# Minibinder mutations against 5-carboxymethyl-2-hydroxymuconate Delta-isomerase

The target was 5-carboxymethyl-2-hydroxymuconate Delta-isomerase from Neisseria sp. 3986.

Target sequence: MPHLMVEISAGLAVDETKLLADLAQALYDSGEFVLGDIKSRLYRADVSLVGTGGGGQDFIAVRLLLLAGRTDAVKQALAQAVLAVLGGLPFDCKPQYSVEVVELSPLYRKA

Starting binder: ELEALIEALKEGDVEAFEAAMDRFLKEAKLKPSASRFLRRNLSIIFRVLKENGPEALEPAAEALSAFVEFAREVRESRQ

This is the structural model for those sequences.
């Protein structure tokens, strides 16, 4: 049931669909999820800066929303697996990467 | 024996790390998919440390610990 949310800086050149597919595959490989339950989307900022913009820096920020109940060890392993996919991306100038695992409220509902 | 990975990581010895990883995965007796997941991620941790130097040691050890704890929990739940 996880939601995978990817935000990238305005000018970052990346194969967006392949990135989402590779991240979903890494999550699926963990054995924690049914593949068809993993829902992914990517947002590209219309305008973005890192700091005051003087360095020409890009970023990829990932949020993984999942049901409560998993241990910190499992959640940390999932975050690290996401970082591993990002770290394998072939950039001349490496973006800044971040990953956050967020537990969904017990009030979460789906249909 | 799980500590051998941490020591090999700190020493930067690729052969010791690969040997410790093979032993760890063999002794963990996880499903093939879990073993592949762990091997891939542990190998990346070592490679990133080697490429980035000693400043990457603490993040690498943290990541390694996360995967070792993951393996213990997956084994205990008998998936």
């Amino acid at each position: 049931m996880p939601h995978l949310m990817v935000e990238i800086s305005a000018g970052l050149a990346v194969d967006e669909t392949k990135l989402l597919a590779d991240l979903a595959q890494a999550l699926y490989d963990s054995g924690e999820f049914v593949l068809g339950d993993i829902k992914s989307r990517l947002y590209r900022a219309d305008v973005s800066l890192v700091g005051t913009g003087g360095g020409g820096q890009d970023f990829i920020a990932v949020r993984l929303l999942l049901l409560a109940g998993r241990t910190d060890a499992v959640k940390q392993a999932l975050a690290q697996a996401v970082l591993a996919v990002l770290g394998g991306l072939p950039f001349d100038c490496k973006p800044q990467y971040s990953v956050e695992v967020v537990e969904l409220s017990p009030l979460y509902r789906k249909a | 024996e799980l500590e051998a990975l941490i020591e090999a990581l700190k020493e930067g010895d690729v052969e010791a790390f690969e040997a410790a990883m093979d032993r760890f995965l063999k002794e963990a007796k996880l499903k093939p998919s879990a073993s592949r997941f762990l091997r891939r991620n542990l190998s990346i941790i070592f490679r990133v440390l080697k490429e980035n130097g000693p400043e990457a040691l603490e993040p690498a050890a943290e990541a390694l610990s996360a995967f070792v704890e993951f393996a213990r929990e997956v084994r205990e739940s008998r998936q």

Every structure and binding outcome here was computed, and none was measured.

## The binder's N-terminus and helices 3 and 4

With K10->R, predicted binding was about equal to that of the parent sequence, here the starting binder. Neither side chain at this helix 1 position kept contact with the target, and the swap preserved the positive charge. K10 stayed.

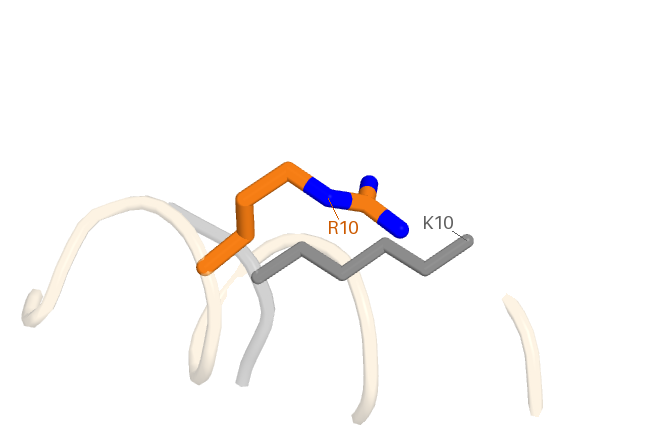
K10->R, with no target residue near enough to draw; close-ups show the old side chain in gray, the new one in orange and target residues in blue. These views use one predicted model apiece and draw its polar contacts as dashes; the text counts only contacts that most of the models share.

Following A63->R, the complex showed impaired predicted binding. A63, on helix 4, had rested against the target's Q80, whereas the variant had no reliable docking position. A long, charged side chain may have been hard to fit where a methyl group had sat, and the mutation was dropped.

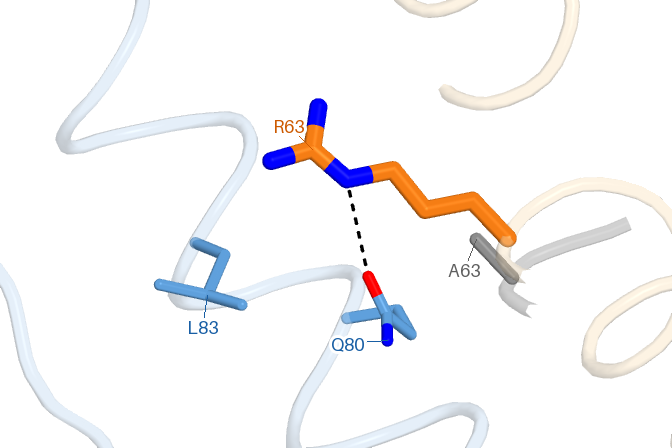
A63->R with target Q80 and L83.

The variant combining N41->M, I44->Y, E69->W and E73->H was predicted to engage far more weakly. In the parent sequence, N41 and I44 on helix 3 met target A81 and A84, respectively. On helix 4, E69 and E73 both touched target A73, and E73 hydrogen-bonded to target T71. The variant could not be placed with confidence and was discarded. Bulky rings may have crowded those alanines, but no single mutation could be blamed.

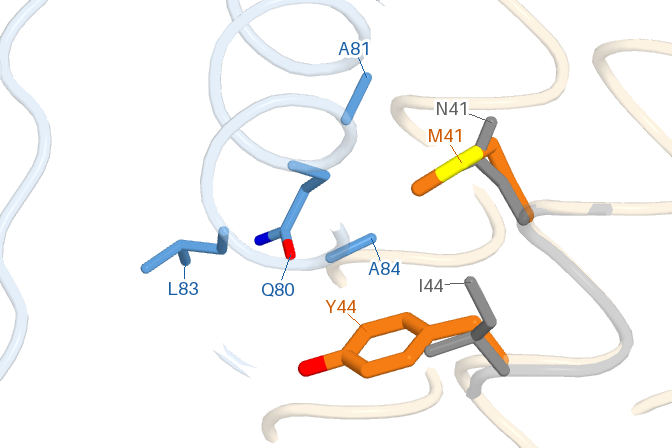
I44->Y and N41->M overlaid on the parent's pose, with target Q80, A81, L83 and A84.

When the binder took on E1->D, its modelled engagement was preserved. This shortened an acidic side chain at the N-terminus, which had no lasting target contact in either form. The parent sequence was kept.

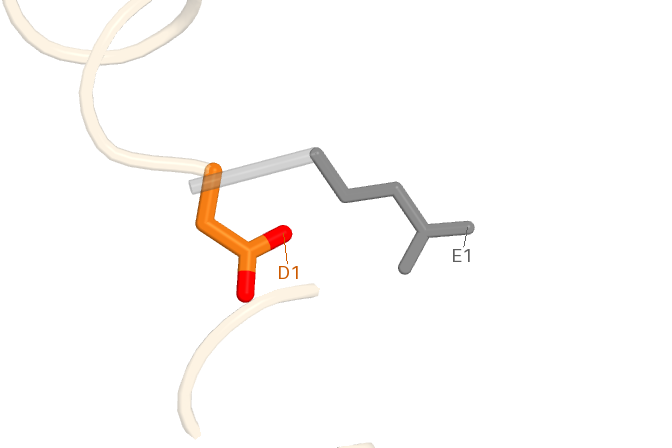
E1->D, with no target residue close enough to show.

The A66->R variant's predicted grip was much looser than before. A66, on helix 4, had lain against target Q76, and with arginine the model found no convincing arrangement. Its reach or its charge may have suited that spot poorly, so A66 remained.

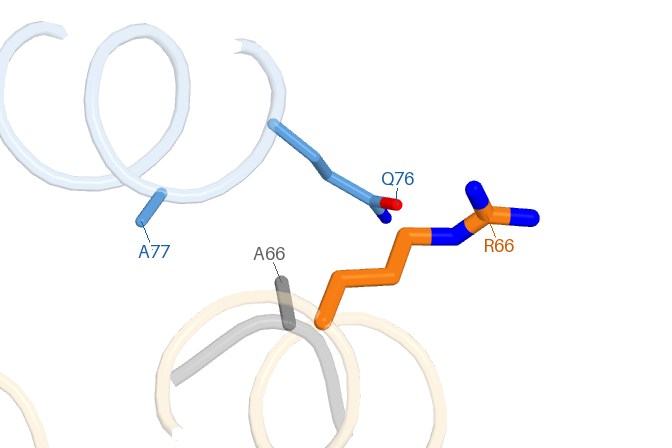
A66->R overlaid on the parent's pose, with target Q76 and A77.

The F67->I form was also expected to grip far less tightly. From helix 4, F67 had spanned target A77, Q80 and A81. Alanines leave a shallow nonpolar surface that a flat ring can cover, and the shorter, branched isoleucine probably could not do the same job. The docking became uncertain, and F67 was retained.

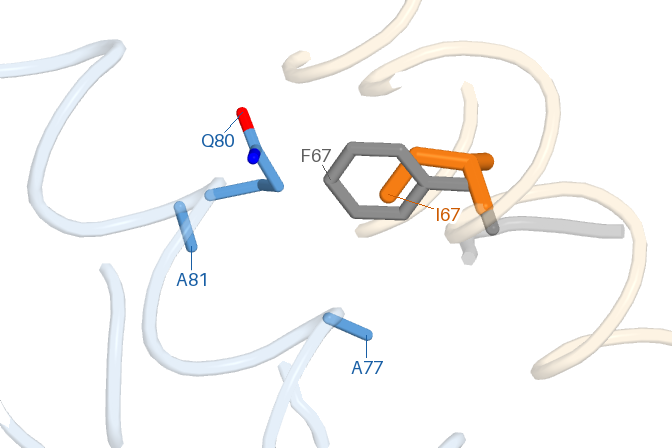
F67->I with target A77, Q80 and A81.

## Around the start of helix 3

For A34->V, predicted binding was better than the parent's. A34 had made no consistent contact, while valine just brushed target D29, S30 and G31, and the binder's F70 gained contact with target E32. The extra bulk may have settled this edge of the interface. This variant became the parent sequence.

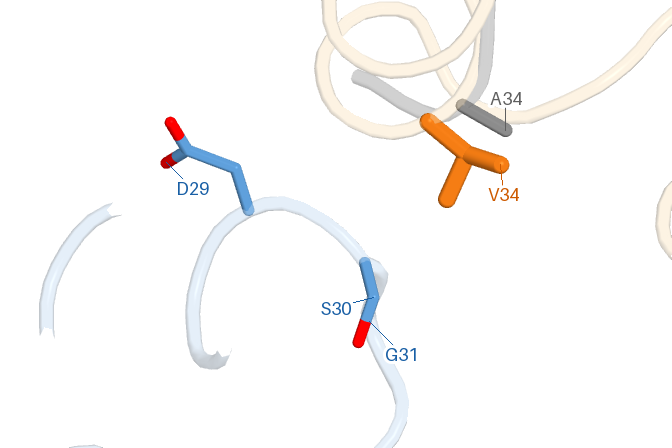
A34->V with target D29, S30 and G31.

Following S33->T, A63->R, E69->M and F70->Y together, computed binding was badly impaired. Beforehand, S33 had grazed target D29, A63 had met Q80, E69 had met A73, and F70 had covered E32, V74 and A77. No dependable binding mode remained. A63->R had already hurt on its own and was one suspect, though the others could not be cleared. None was kept.

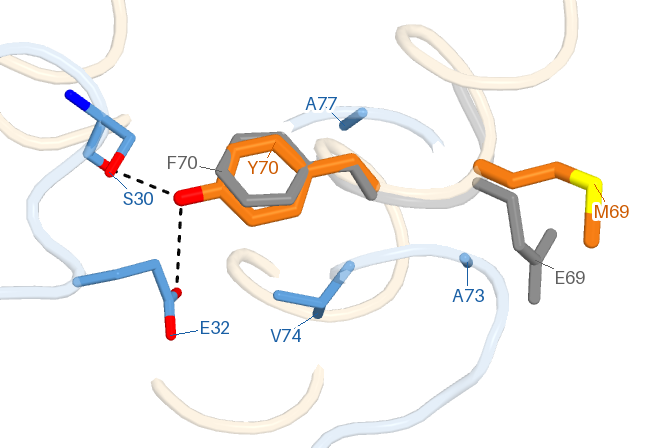
F70->Y and E69->M with target S30, E32, A73, V74 and A77.

The S33->R variant's engagement was predicted to strengthen. Where serine had only skimmed target D29, arginine lay along Y28 and D29 and hydrogen-bonded to the Y28 backbone. The binder's F70 also picked up target S30. Arginine's length and hydrogen-bond donors probably suited this polar helix end, and the mutation was carried forward.

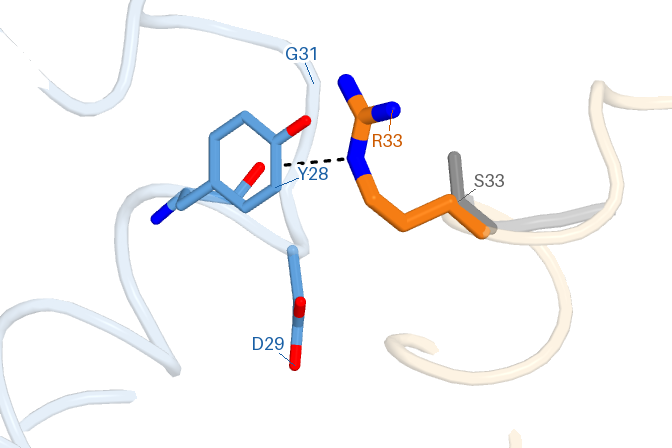
S33->R with target Y28, D29 and G31.

## The middle of helix 3 and the length of helix 4

With N41->I, the binder's expected engagement was unchanged. Asparagine had touched target A81, and isoleucine reached both A81 and A84, but binder F70 lost its contact with target S30. The gain and loss may have offset each other. N41 stayed.

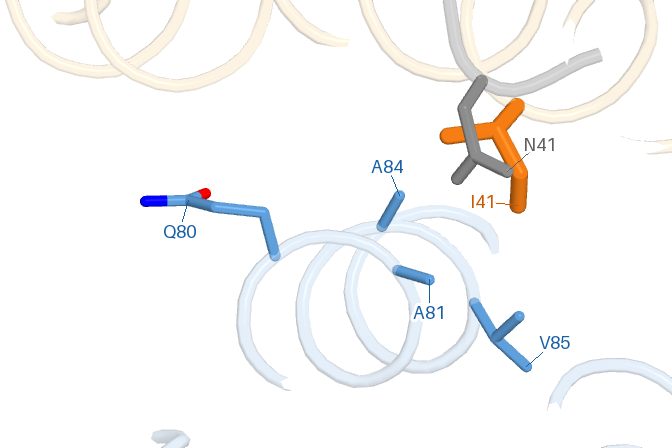
N41->I with target Q80, A81, A84 and V85.

The S77->R variant's modelled grip was tighter than before. S77, late in helix 4, had no regular partner, whereas arginine formed a salt bridge with target E32. That charge pairing apparently outweighed the weakened contact between binder E69 and target A73. This became the new parent sequence.

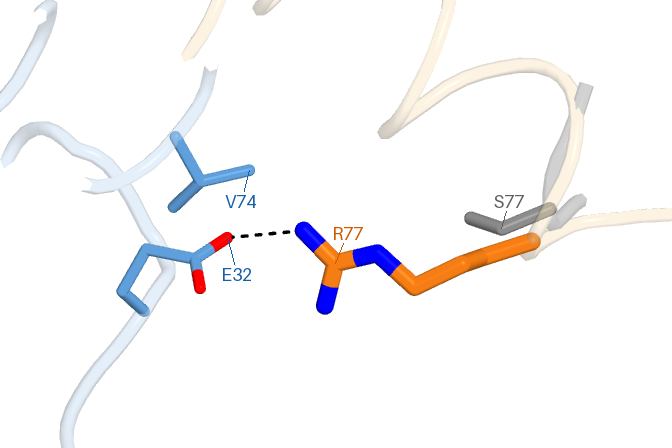
S77->R with target E32 and V74.

The R40->Q form was predicted to hold the target just as tightly. Neither residue at this helix 3 position made a persistent contact, so the positive charge seemed dispensable. The parent sequence was unchanged.

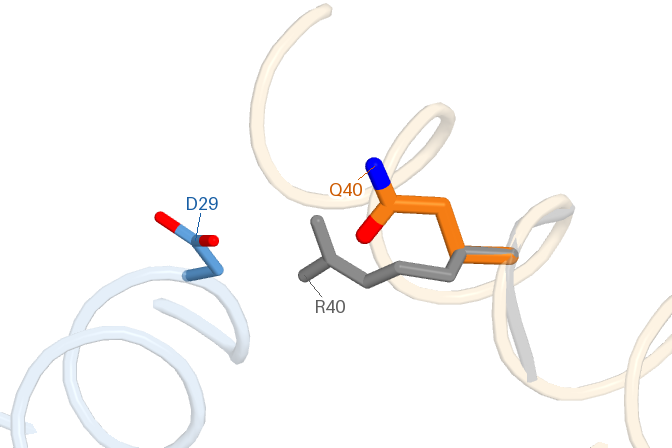
R40->Q with target D29.

For E73->D, computed binding matched that of the parent sequence. Both acids hydrogen-bonded to target T71 and sat against T71 and V74, so the shorter side chain appeared to do the same work. E73 was kept.

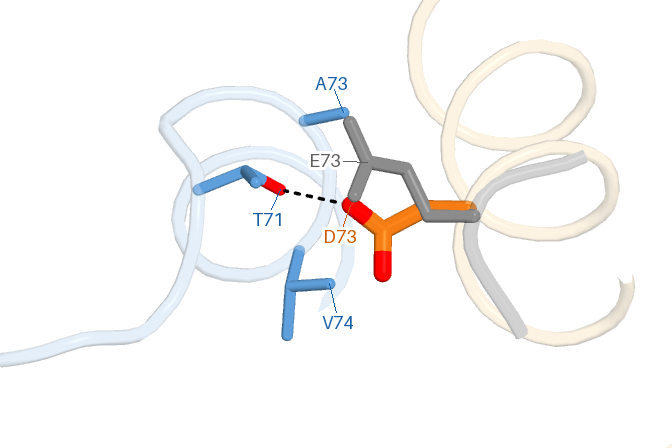
E73->D with target T71, A73 and V74.

After F37->L, E62->D, A63->N and E69->Q, the complex showed much poorer predicted binding. F37 had stretched from helix 3 across target D29, S30 and A81, and A63 had met Q80. E62 and E69 had only lightly touched target Q76 and A73, respectively. The variant lacked a trustworthy pose and was dropped. Losing the F37 ring or enlarging A63 could have been responsible, but their effects were not separated.

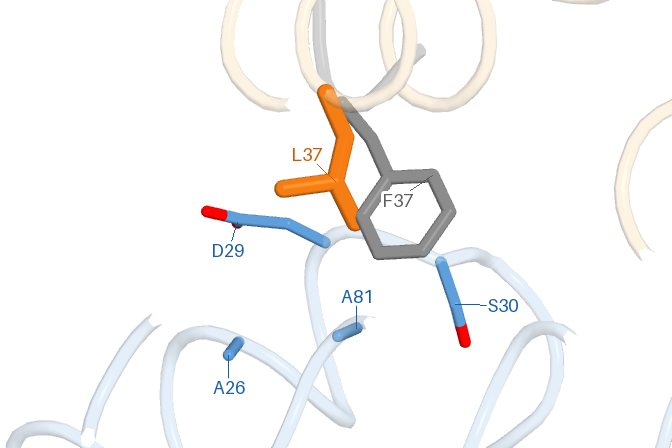
F37->L overlaid on the parent's pose, with target A26, D29, S30 and A81.

## Across both contact helices

The variant carrying R36->G, R40->L, A60->G and A66->I was predicted to engage more strongly. Binder positions 36, 40 and 60 had no stable target contact before or after. I66 kept alanine's contact with target Q76 and added A77, while binder F67 lost target A81. Extra nonpolar packing at 66 was a plausible contributor, though it was never tested alone. The result did suggest that arginine's earlier trouble there came from its charge or length, since some added bulk was accepted. All four mutations entered the parent sequence.

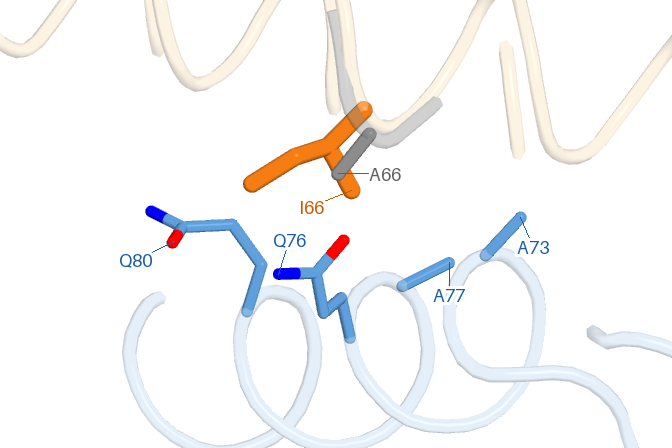
A66->I with target A73, Q76, A77 and Q80.

Once the binder took on S43->T, its engagement was expected to hold steady. This helix 3 position had no sustained target contact with or without the extra methyl group, and S43 remained.

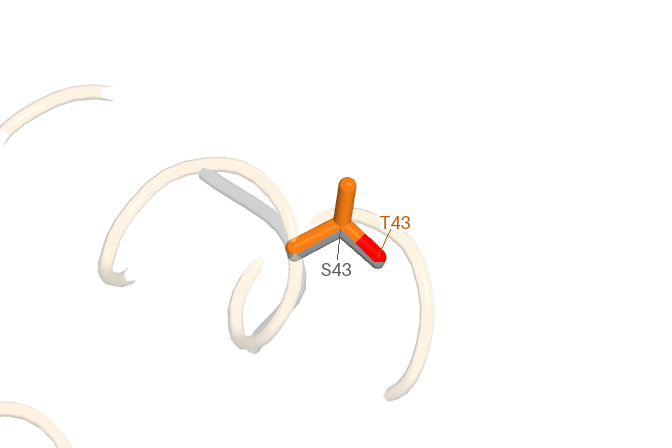
S43->T, with no target residue within drawing range.

The R33->Y variant's predicted grip was far looser. By then R33 was hydrogen-bonding to target Y28 both at the backbone and through a second link, while lying against Y28 and D29. Tyrosine kept only the packing on Y28, and binder F70 lost target E32. A rigid, neutral ring apparently could not replace a flexible, positive donor beside this acidic patch. R33 was retained.

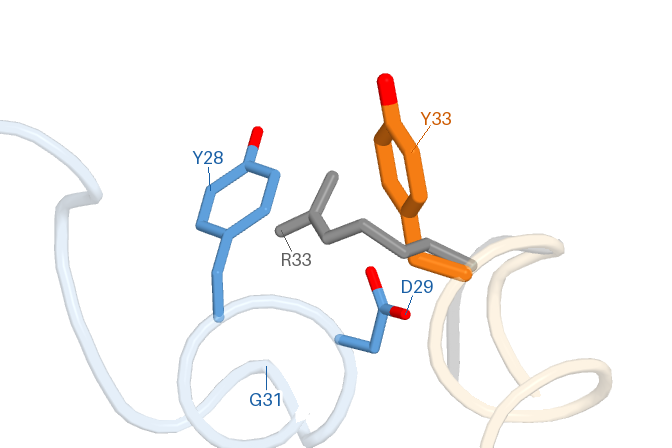
R33->Y with target Y28, D29 and G31.

The form with F37->G, N41->G, I44->L and F70->L was modelled to bind much less tightly. F37 had covered target D29, S30 and A81, and F70 had covered S30, E32, V74 and A77. N41 and I44 had met target A81 and A84. The variant had no credible placement and was set aside. It lost two rings and put two more glycines into helix 3, so both packing and helix stability may have suffered.

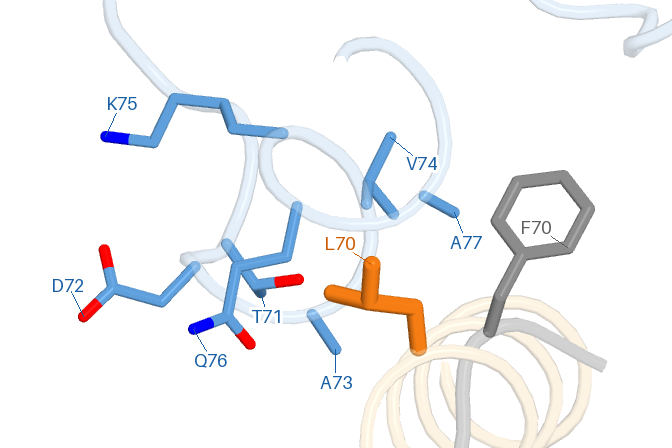
F70->L overlaid on the parent's pose, with target residues T71 through A77.

## What this target wants from a binder

The best design carried S33->R, A34->V, R36->G, R40->L, A60->G, A66->I and S77->R. It had a confidently modelled interface and was predicted to bind far better than the starting binder.

Final binder: ELEALIEALKEGDVEAFEAAMDRFLKEAKLKPRVSGFLRLNLSIIFRVLKENGPEALEPGAEALSIFVEFAREVRERRQ

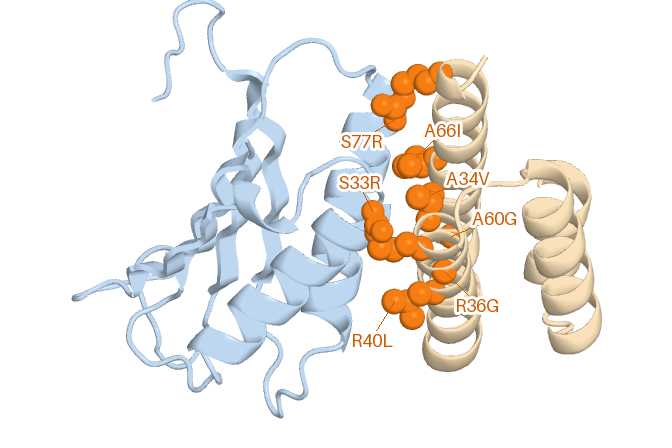
The final complex, with the target in pale blue, the binder in pale orange and side chains that differ from the start as orange spheres.

The predictions favored a nonpolar center on helices 3 and 4, with binder F37, F67 and F70 spread over the surface around target S30, V74, A77, Q80 and A81. Evidence for needing a ring was clearest at 67, since 37 and 70 were only changed in combinations. Around them, the favored design had a small A63 against target Q80, branched nonpolar I44 and I66 against A84 and Q76/A77, and V34 at the edge.

At the polar rim, the models favored two arginines: R33 hydrogen-bonding to target Y28, and R77 pairing with target E32. Binder position 73 accepted either acid near target T71, although its hydrogen bond was absent from the final model. Position 41 accepted asparagine or isoleucine.

The predictions argued against arginine at binder positions 63 and 66, tyrosine at 33, isoleucine at 67, and replacing several established contacts at once. Conservative swaps at positions with no target contact brought no predicted gain.